A binder for this site on a DUF4783 domain-containing protein from Bacteroidota has to cover a face made mostly of β-strands, where leucines, threonines and a tyrosine lie among arginines and lysines. The chemical problem is to bury the nonpolar surface while giving the charged and polar groups partners to replace the water they lose.

The target sequence is: MKRFFLIAGLSLFLMSFTYFQDSGAIIEALKSTDVSKISSYFDDYVDLKIMEKDEVKNMGRNQAGVLLRSFFSENGVKAFEKISDRQLGNTMYVTGKLTGNNKNYNITLLLRAKDGKYQILTIRIS

The starting binder is a nanobody with the sequence: EVQLVESGGGVVQPGGSLRLSCAASGFILSSDILYWYRQAAGIERELIARIFKDGDTDYVDSVKGRFTISRDNSENTMYLQMNSLRAEDTGLYYCAKPNLDTVDLDDFDIWGQGTLVTVSS

Folding the sequences together gives this model.
């Protein structure tokens, strides 16, 4: 009876903890401008659009990381500021501003919580 | 130009069924996340169903088990099969997709024009 209550109690606690999981870690990764940290939150495949280039659907995580790193480096991206977000069930839209050396950029992300953690599905920079 | 056009709305009695269609143009429907919303008179639009690129679906509790979202890639069309309809399902039904080229929350979705569903005896 004690073991059964312990197992049931742990399962309920884990489910409750999962429901309180939020996107805060992804926001902090964005604020760090550390692309390796940001890309660790990518889904296996990401939709990526950077500036006026055509969107690439289902880009592999590693390639998306390389392109994002090139953009951050080439434009001197040194800060991120969240502007807004909108929660829709297990997804979240996040909008923000990237501060570069010569100009600022808008960034929009689509996040999905799956298996108890958020992942980045889509990035658009303009 | 990206466009979404809903159809299939009408008047049904409680317990009845309808199938709504959302025809897409200007993009490949299977490559996006797609939504169904509804709007009853005097209230905000509410998300009721989604279909993800990988085919996963989800629903709000009030329609779960009664409504089924699907898509037909050969017709570039999304569907909402609505069964066991209730009076509270009355409203304008919209299909939508994310508009991720904006930072304005009021402009986060690209919408169709809506199709009216009336459930009354």
């Amino acid at each position: 009876m004690k073991r059964f209550f312990l197992i049931a109690g742990l399962s309920l606690f884990l489910m409750s903890f999962t429901y309180f999981q939020d996107s805060g870690a992804i926001i902090e990764a964005l604020k760090s401008t550390d692309v390796s940290k940001i890309s660790s939150y990518f889904d296996d495949y990401v939709d990526l659009k950077i500036m006026e280039k055509d969107e690439v659907k289902n880009m592999g995580r590693n390639q998306a990381g390389v392109l994002l790193r090139s953009f951050f480096s080439e434009n001197g991206v040194k800060a991120f500021e969240k502007i807004s977000d909108r929660q829709l069930g297990n997804t979240m839209y996040v909008t923000g501003k990237l501060t570069g050396n010569n100009k600022n950029y808008n960034i929009t992300l689509l996040l999905r919580a799956k298996d108890g953690k958020y992942q980045i599905l889509t990035i658009r920079i303009s | 130009e990206v466009q979404l056009v809903e159809s299939g709305g009408g008047v049904v009695q409680p317990g009845g069924s309808l199938r709504l269609s959302c025809a897409a143009s200007g993009f490949i429907l299977s490559s996006d996340i797609l939504y169904w919303y509804r709007q009853a008179a005097g209230i905000e639009r509410e998300l009721i169903a989604r279909i993800f690129k990988d085919g996963d679906t989800d629903y709000v509790d009030s329609v779960k088990g009664r409504f089924t979202i699907s898509r037909d890639n050969s017709e570039n069309t999304m569907y909402l099969q609505m069964n066991s309809l209730r009076a509270e399902d009355t409203g304008l039904y919209y299909c939508a997709k994310p508009n991720l080229d904006t930072v304005d929350l009021d402009d986060f979705d690209i919408w169709g024009q809506g199709t009216l569903v009336t459930v009354s005896s």

All structures and outcomes here are computed rather than measured, with each effect judged by comparing modelled interfaces. Residues are numbered sequentially along each chain, without an antibody scheme. Each step modifies the running best, which at first is the starting design.

Step 1 makes K53R/V103G, in CDR2 and CDR3, and the calculation disfavors it. In the starting design, binder K53 forms a salt bridge with target D47 and a hydrogen bond with target N58, while binder V103 rests against target T95 and N106. Arginine keeps the charge but changes its geometry, and glycine removes a side chain and loosens the backbone. Either could be responsible, and the model cannot place the variant reliably.

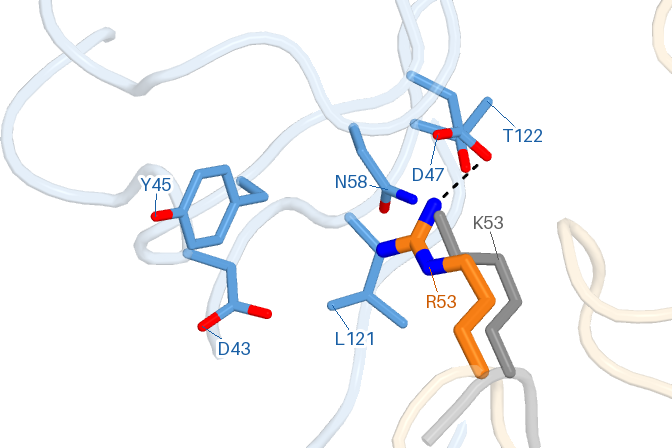
K53R is shown near target D47 and N58, with the old side chain gray, the new one orange and target residues blue. Only one of the repeated predictions is pictured each time, with dashes for its possible hydrogen bonds; the text counts only contacts that most of the models share.

Step 2, L105V/F108I in CDR3, is predicted to weaken binding. Binder L105 originally touches target S84, and the ring of binder F108 lies against target R86, Y93 and T95. Both replacements are smaller and β-branched, so they may fail to reach the same surface, although there is no dependable pose to confirm this.

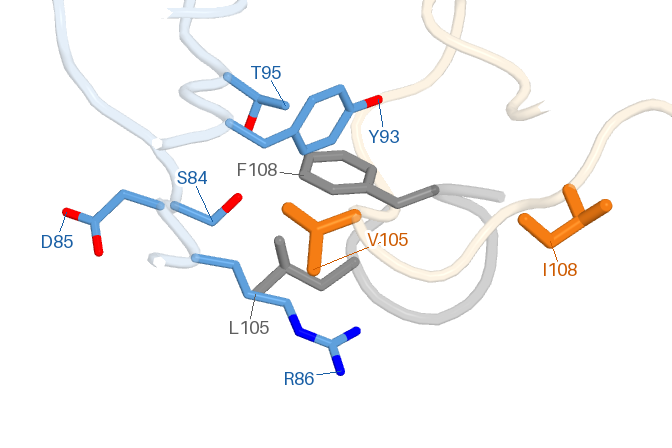
L105V/F108I is shown with target S84, R86, Y93 and T95.

Step 3 introduces D54N/D101N, which is less likely to bind, by the model. Binder D54 in CDR2 pairs with target R112 and K114, and binder D101 in CDR3 pairs with target R124. Asparagine has nearly the shape of aspartate but no charge, so weaker attraction to these basic residues is a reasonable explanation. The variant's placement is uncertain, and the two effects cannot be separated.

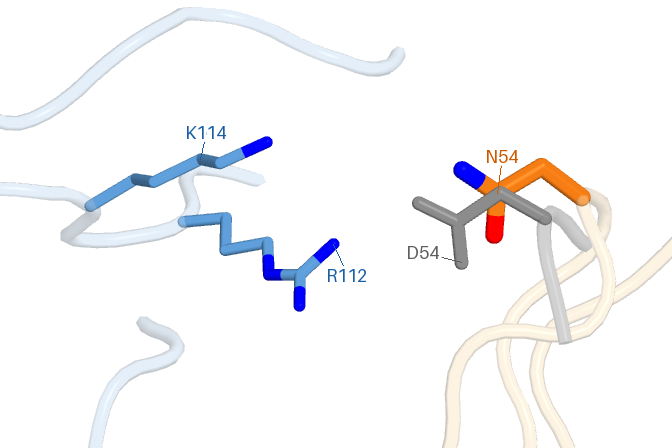
D54N is shown beside target R112 and K114.

In step 4, K53R/L100P is disfavored by the calculation. The first substitution again alters the partner of target D47. The second removes a CDR3 leucine that lies across target Y93, T108, T122 and R124. Proline has less reach and restricts the backbone, which might distort the loop, but without a trustworthy pose neither substitution can be singled out.

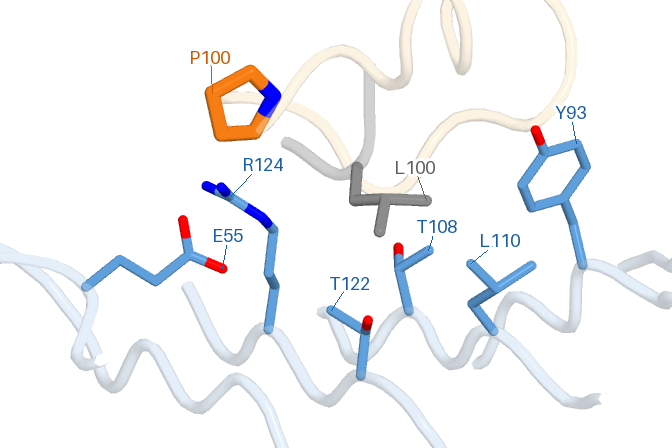
L100P is laid onto the earlier design's pose, near target Y93, T108, T122 and R124.

Step 5 is the single substitution D109Q, predicted to weaken binding. Binder D109 in CDR3 forms a salt bridge with target R86. Glutamine is longer and neutral, so it can offer hydrogen bonds but no ion pair. The model settles on no clear arrangement, but the result suggests that an acid is useful here.

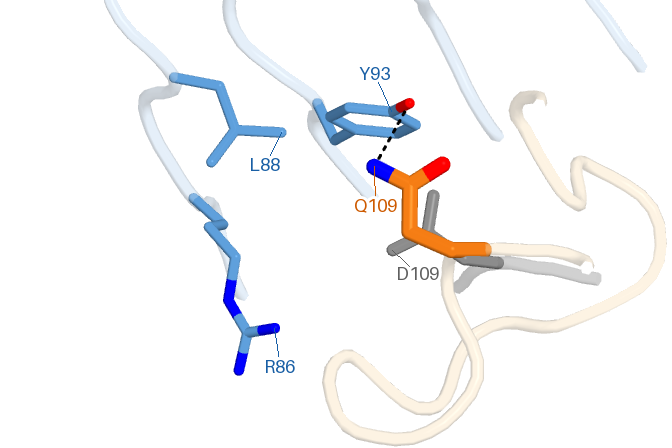
D109Q is shown with target R86, L88 and Y93.

Step 6 makes F108I alone, and by the model the variant is less likely to bind. It too cannot be placed with confidence. This substitution is therefore costly even without L105V. Isoleucine is hydrophobic, but it probably cannot match the flat ring that phenylalanine presents to target R86, Y93 and T95. The starting design remains the running best.

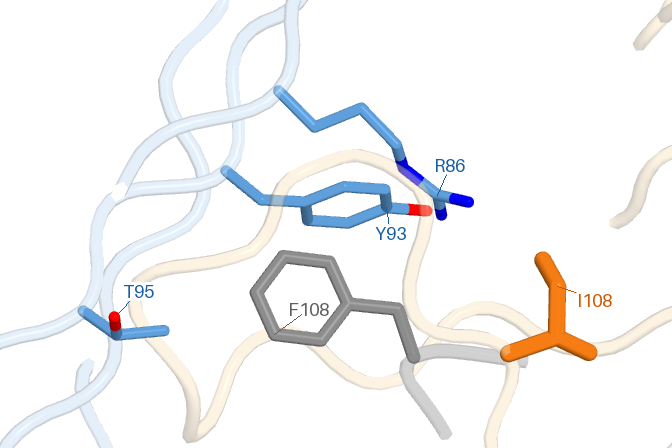
F108I is laid onto the earlier design's pose, beside target R86, Y93 and T95.

Step 7, R50K in CDR2, is favored by the calculation. Like the arginine, the lysine hydrogen bonds to target N90 and T91 and to the backbone of target L88, and it also fits closely against the first two. Binder D58 comes into contact with target N90, while binder S31 loses its packing against target K57 and binder L100 leaves target T108. A closer fit around this target loop may explain the gain. R50K is carried forward.

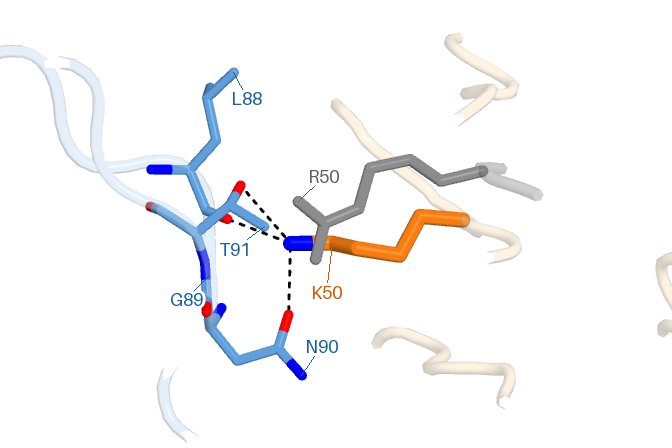
R50K is shown with target L88, G89, N90 and T91.

Step 8 brings K50W/L105N and is predicted to strengthen binding. Binder W50 gives up the hydrogen bonds to target L88 and T91, keeps one to N90, and lies against G89 and N90. A glycine leaves the backbone exposed, which may suit a flat indole ring. Binder N105 trades the leucine's packing against target S84 and D85 for a hydrogen bond to S84.

Nearby, binder Y35 gains a hydrogen bond to target T91. The contacts lost in step 7 return, and binder D58 loses its packing against target N90. Neither substitution can take sole credit, but binder position 50 apparently needs no positive charge. Both enter the running best.

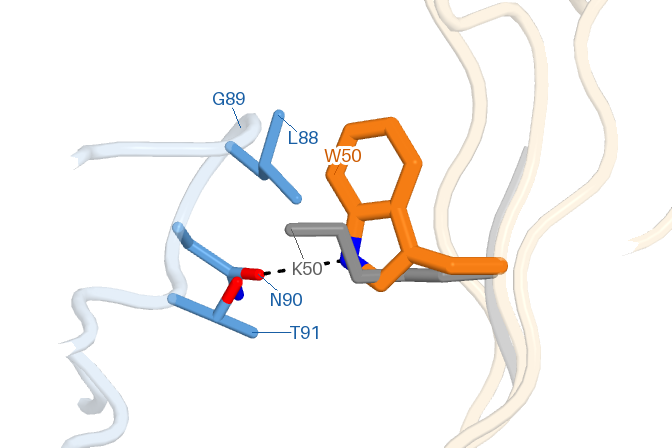
K50W is shown with target L88, G89, N90 and T91.

With L100W/N105L in step 9, the design is far more likely to bind, by the model. Binder L100 contacts target T108, T122 and R124 before the change. Tryptophan keeps these, extends to target Y93 and L110, and adds a backbone hydrogen bond with R124. The restored binder L105 loses the hydrogen bond but now spreads over target S84, D85, R86, Y93 and T95, and binder F108 reaches target T108.

In exchange, the salt bridges from binder D32 to target K57 and from binder D101 to target R124 disappear, as does the contact of binder V103 with target T95. Broader coverage of the strands seems to outweigh these losses, though each substitution's share is unknown. The running best now differs from the start by R50W/L100W.

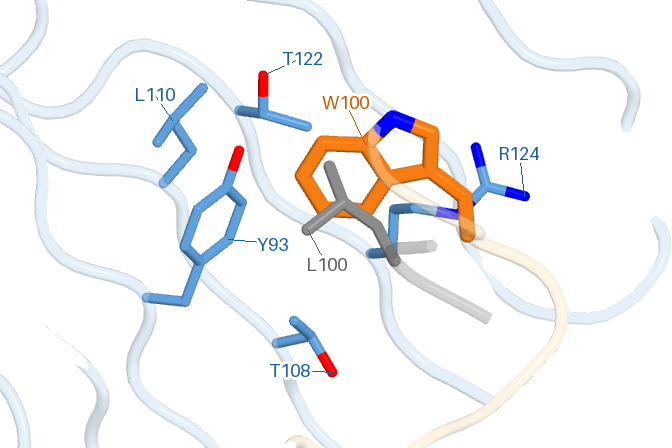
L100W is shown with target Y93, T108, L110, T122 and R124.

Step 10 makes I33L/W100L, which the calculation disfavors. In CDR1, binder L33 settles against target T91 and L110, which the isoleucine only grazes. Leucine at binder position 100, however, loses target T108, L110 and the backbone hydrogen bond. Binder Y37 also loses a hydrogen bond to target R86, and binder F108 leaves target T108. The salt bridges of binder D32 and D101 return but apparently do not compensate.

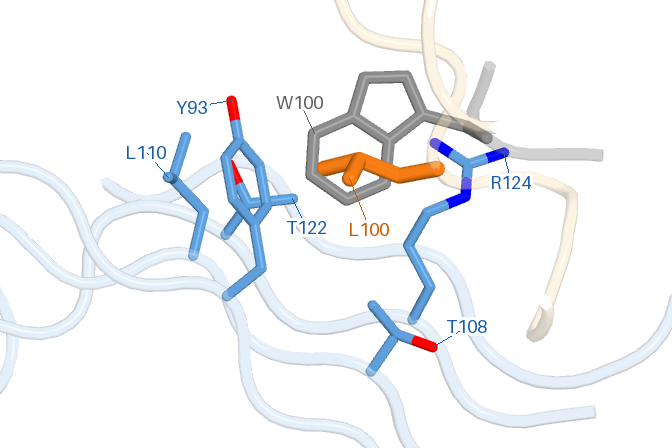
W100L is shown with target Y93, T108, L110, T122 and R124.

Step 11, Y35I/W100E, is predicted to weaken binding greatly. Binder Y35 in CDR1 lies against target L88 and Y93 and hydrogen bonds to T91 and Y93, whereas isoleucine makes no lasting contact. Binder E100 keeps only the backbone hydrogen bond with target R124, forming no salt bridge despite its charge. The nanobody shifts, and its framework residues Y37 and L47 let go of target R86 and L88. Removing both rings probably leaves too little surface to hold the earlier pose.

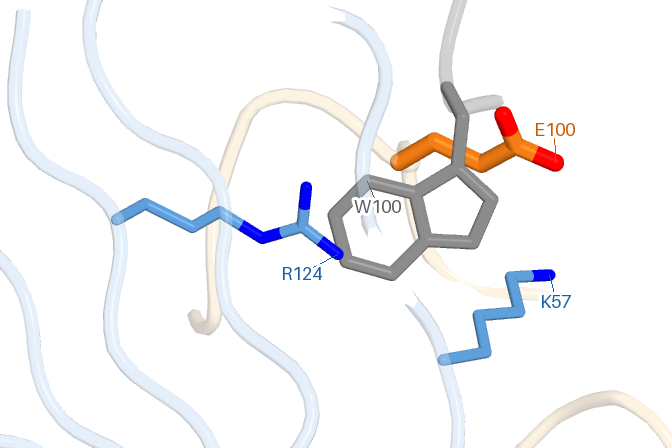
W100E is shown near target K57 and R124, with the old binder laid onto the new pose.

In step 12, W100L/V103G is strongly disfavored by the calculation. Leucine again covers less of the strands, and the same salt bridges return. Glycine removes the contact between binder V103 and target N106, and binder Y37 and L105 both lose target R86. The penalty exceeds that of step 10, which could reflect harm from V103G here, help from I33L there, or both.

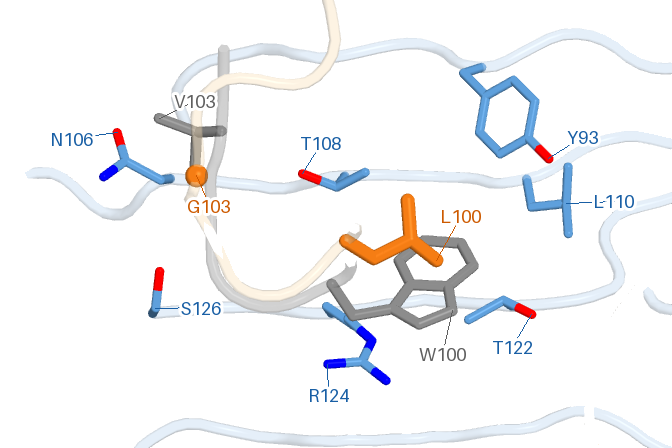
W100L/V103G is shown with target Y93, N106, T108, L110 and R124.

Step 13 introduces K53L/D58R in CDR2, and the variant is much less likely to bind, by the model. Leucine cannot reproduce the lysine's bonds to target D47 and N58. Arginine replaces an aspartate that hydrogen bonds to target N90 in the running best, and it brings positive charge toward an already basic face. Both are plausible costs, but no reliable pose is available to distinguish them.

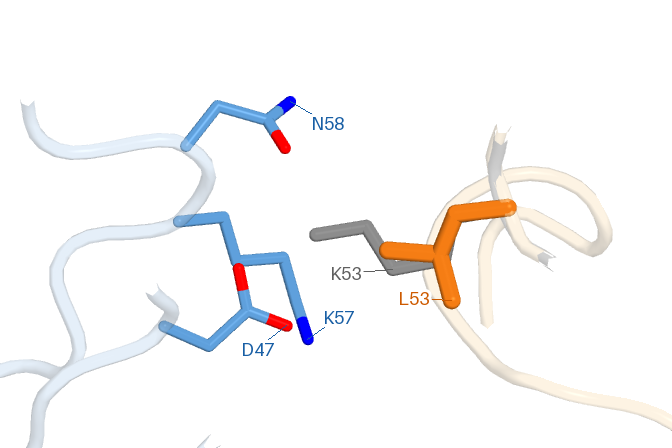
K53L is laid onto the earlier design's pose, near target D47, K57 and N58.

For step 14, S31K/Y35W in CDR1, the prediction is a large weakening of binding. Binder S31 touches target K57 and makes a backbone hydrogen bond with it, so a lysine here may meet repulsion. Tryptophan at binder position 35 is bulkier than tyrosine and lacks its hydroxyl, which may spoil the fit with target T91 and Y93. These remain inferences, since the variant's position on the target is unresolved.

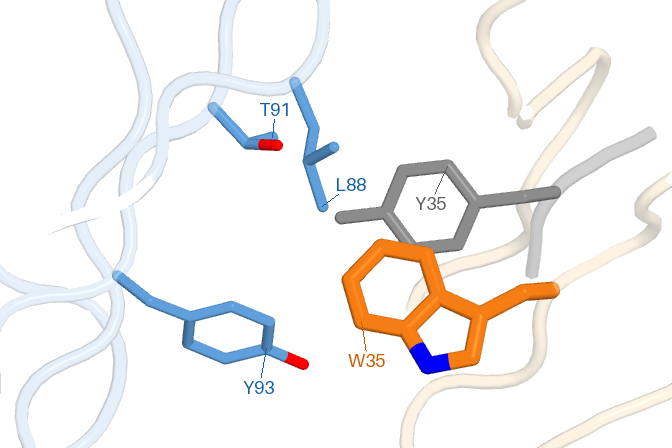
Y35W is shown with target L88, T91 and Y93.

Step 15 makes Y35F/F108Y, and the calculation strongly disfavors it. Binder F35 still lies against target L88 and Y93 but loses the hydrogen bonds to T91 and Y93. Binder Y108 keeps target Y93 and exchanges target T108 for R86 and T95. Meanwhile, binder Y37 loses target R86, and binder L105 loses target D85 and R86. The removed hydroxyl, the added one, or both could account for the result.

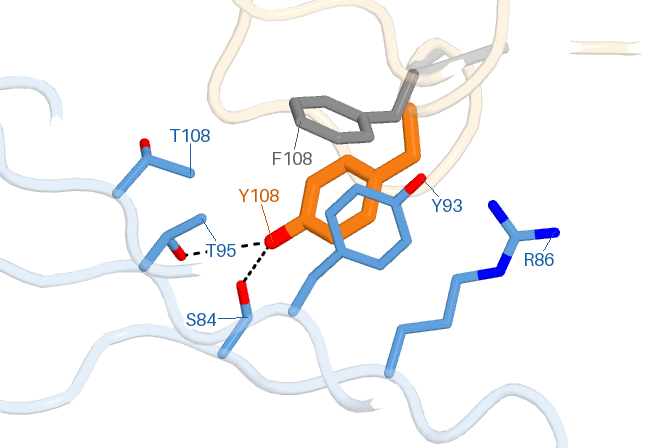
F108Y is shown with target R86, Y93, T95 and T108.

The best design overall comes from step 9. It carries R50W/L100W, has a confidently modelled interface, and is predicted to be far more likely to bind than the start.

Its sequence is: EVQLVESGGGVVQPGGSLRLSCAASGFILSSDILYWYRQAAGIERELIAWIFKDGDTDYVDSVKGRFTISRDNSENTMYLQMNSLRAEDTGLYYCAKPNWDTVDLDDFDIWGQGTLVTVSS

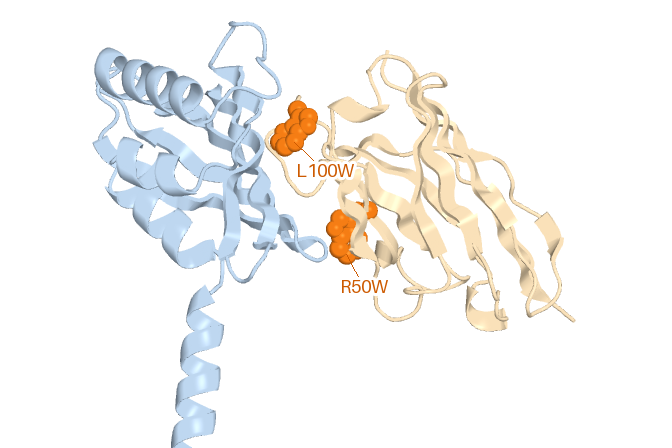
The whole final complex is shown with the target pale blue, the binder pale orange and the R50W/L100W side chains as orange spheres.

For this target, the predictions favor broad coverage by aromatic and nonpolar side chains. On the binder, that means tryptophan at 100 across the strands, tryptophan at 50 against the target's G89–N90 loop, leucine at 105, phenylalanine at 108, and tyrosine at 35 to supply both a ring and hydrogen bonds. Around these, they favor keeping complementary charges: binder K53 toward target D47, binder D109 toward target R86, and binder D54 and D56 toward the basic patch of target R112 and K114.

The calculations argue against shrinking the CDR3 contact residues, neutralizing binder D109, adding positive charge at binder positions 31 or 58, and treating aromatic residues as interchangeable. Most of these preferences rest on paired substitutions and remain tentative for any one position. They also suggest that some salt bridges, such as those of binder D32 and D101, are worth giving up for fuller coverage of the strands.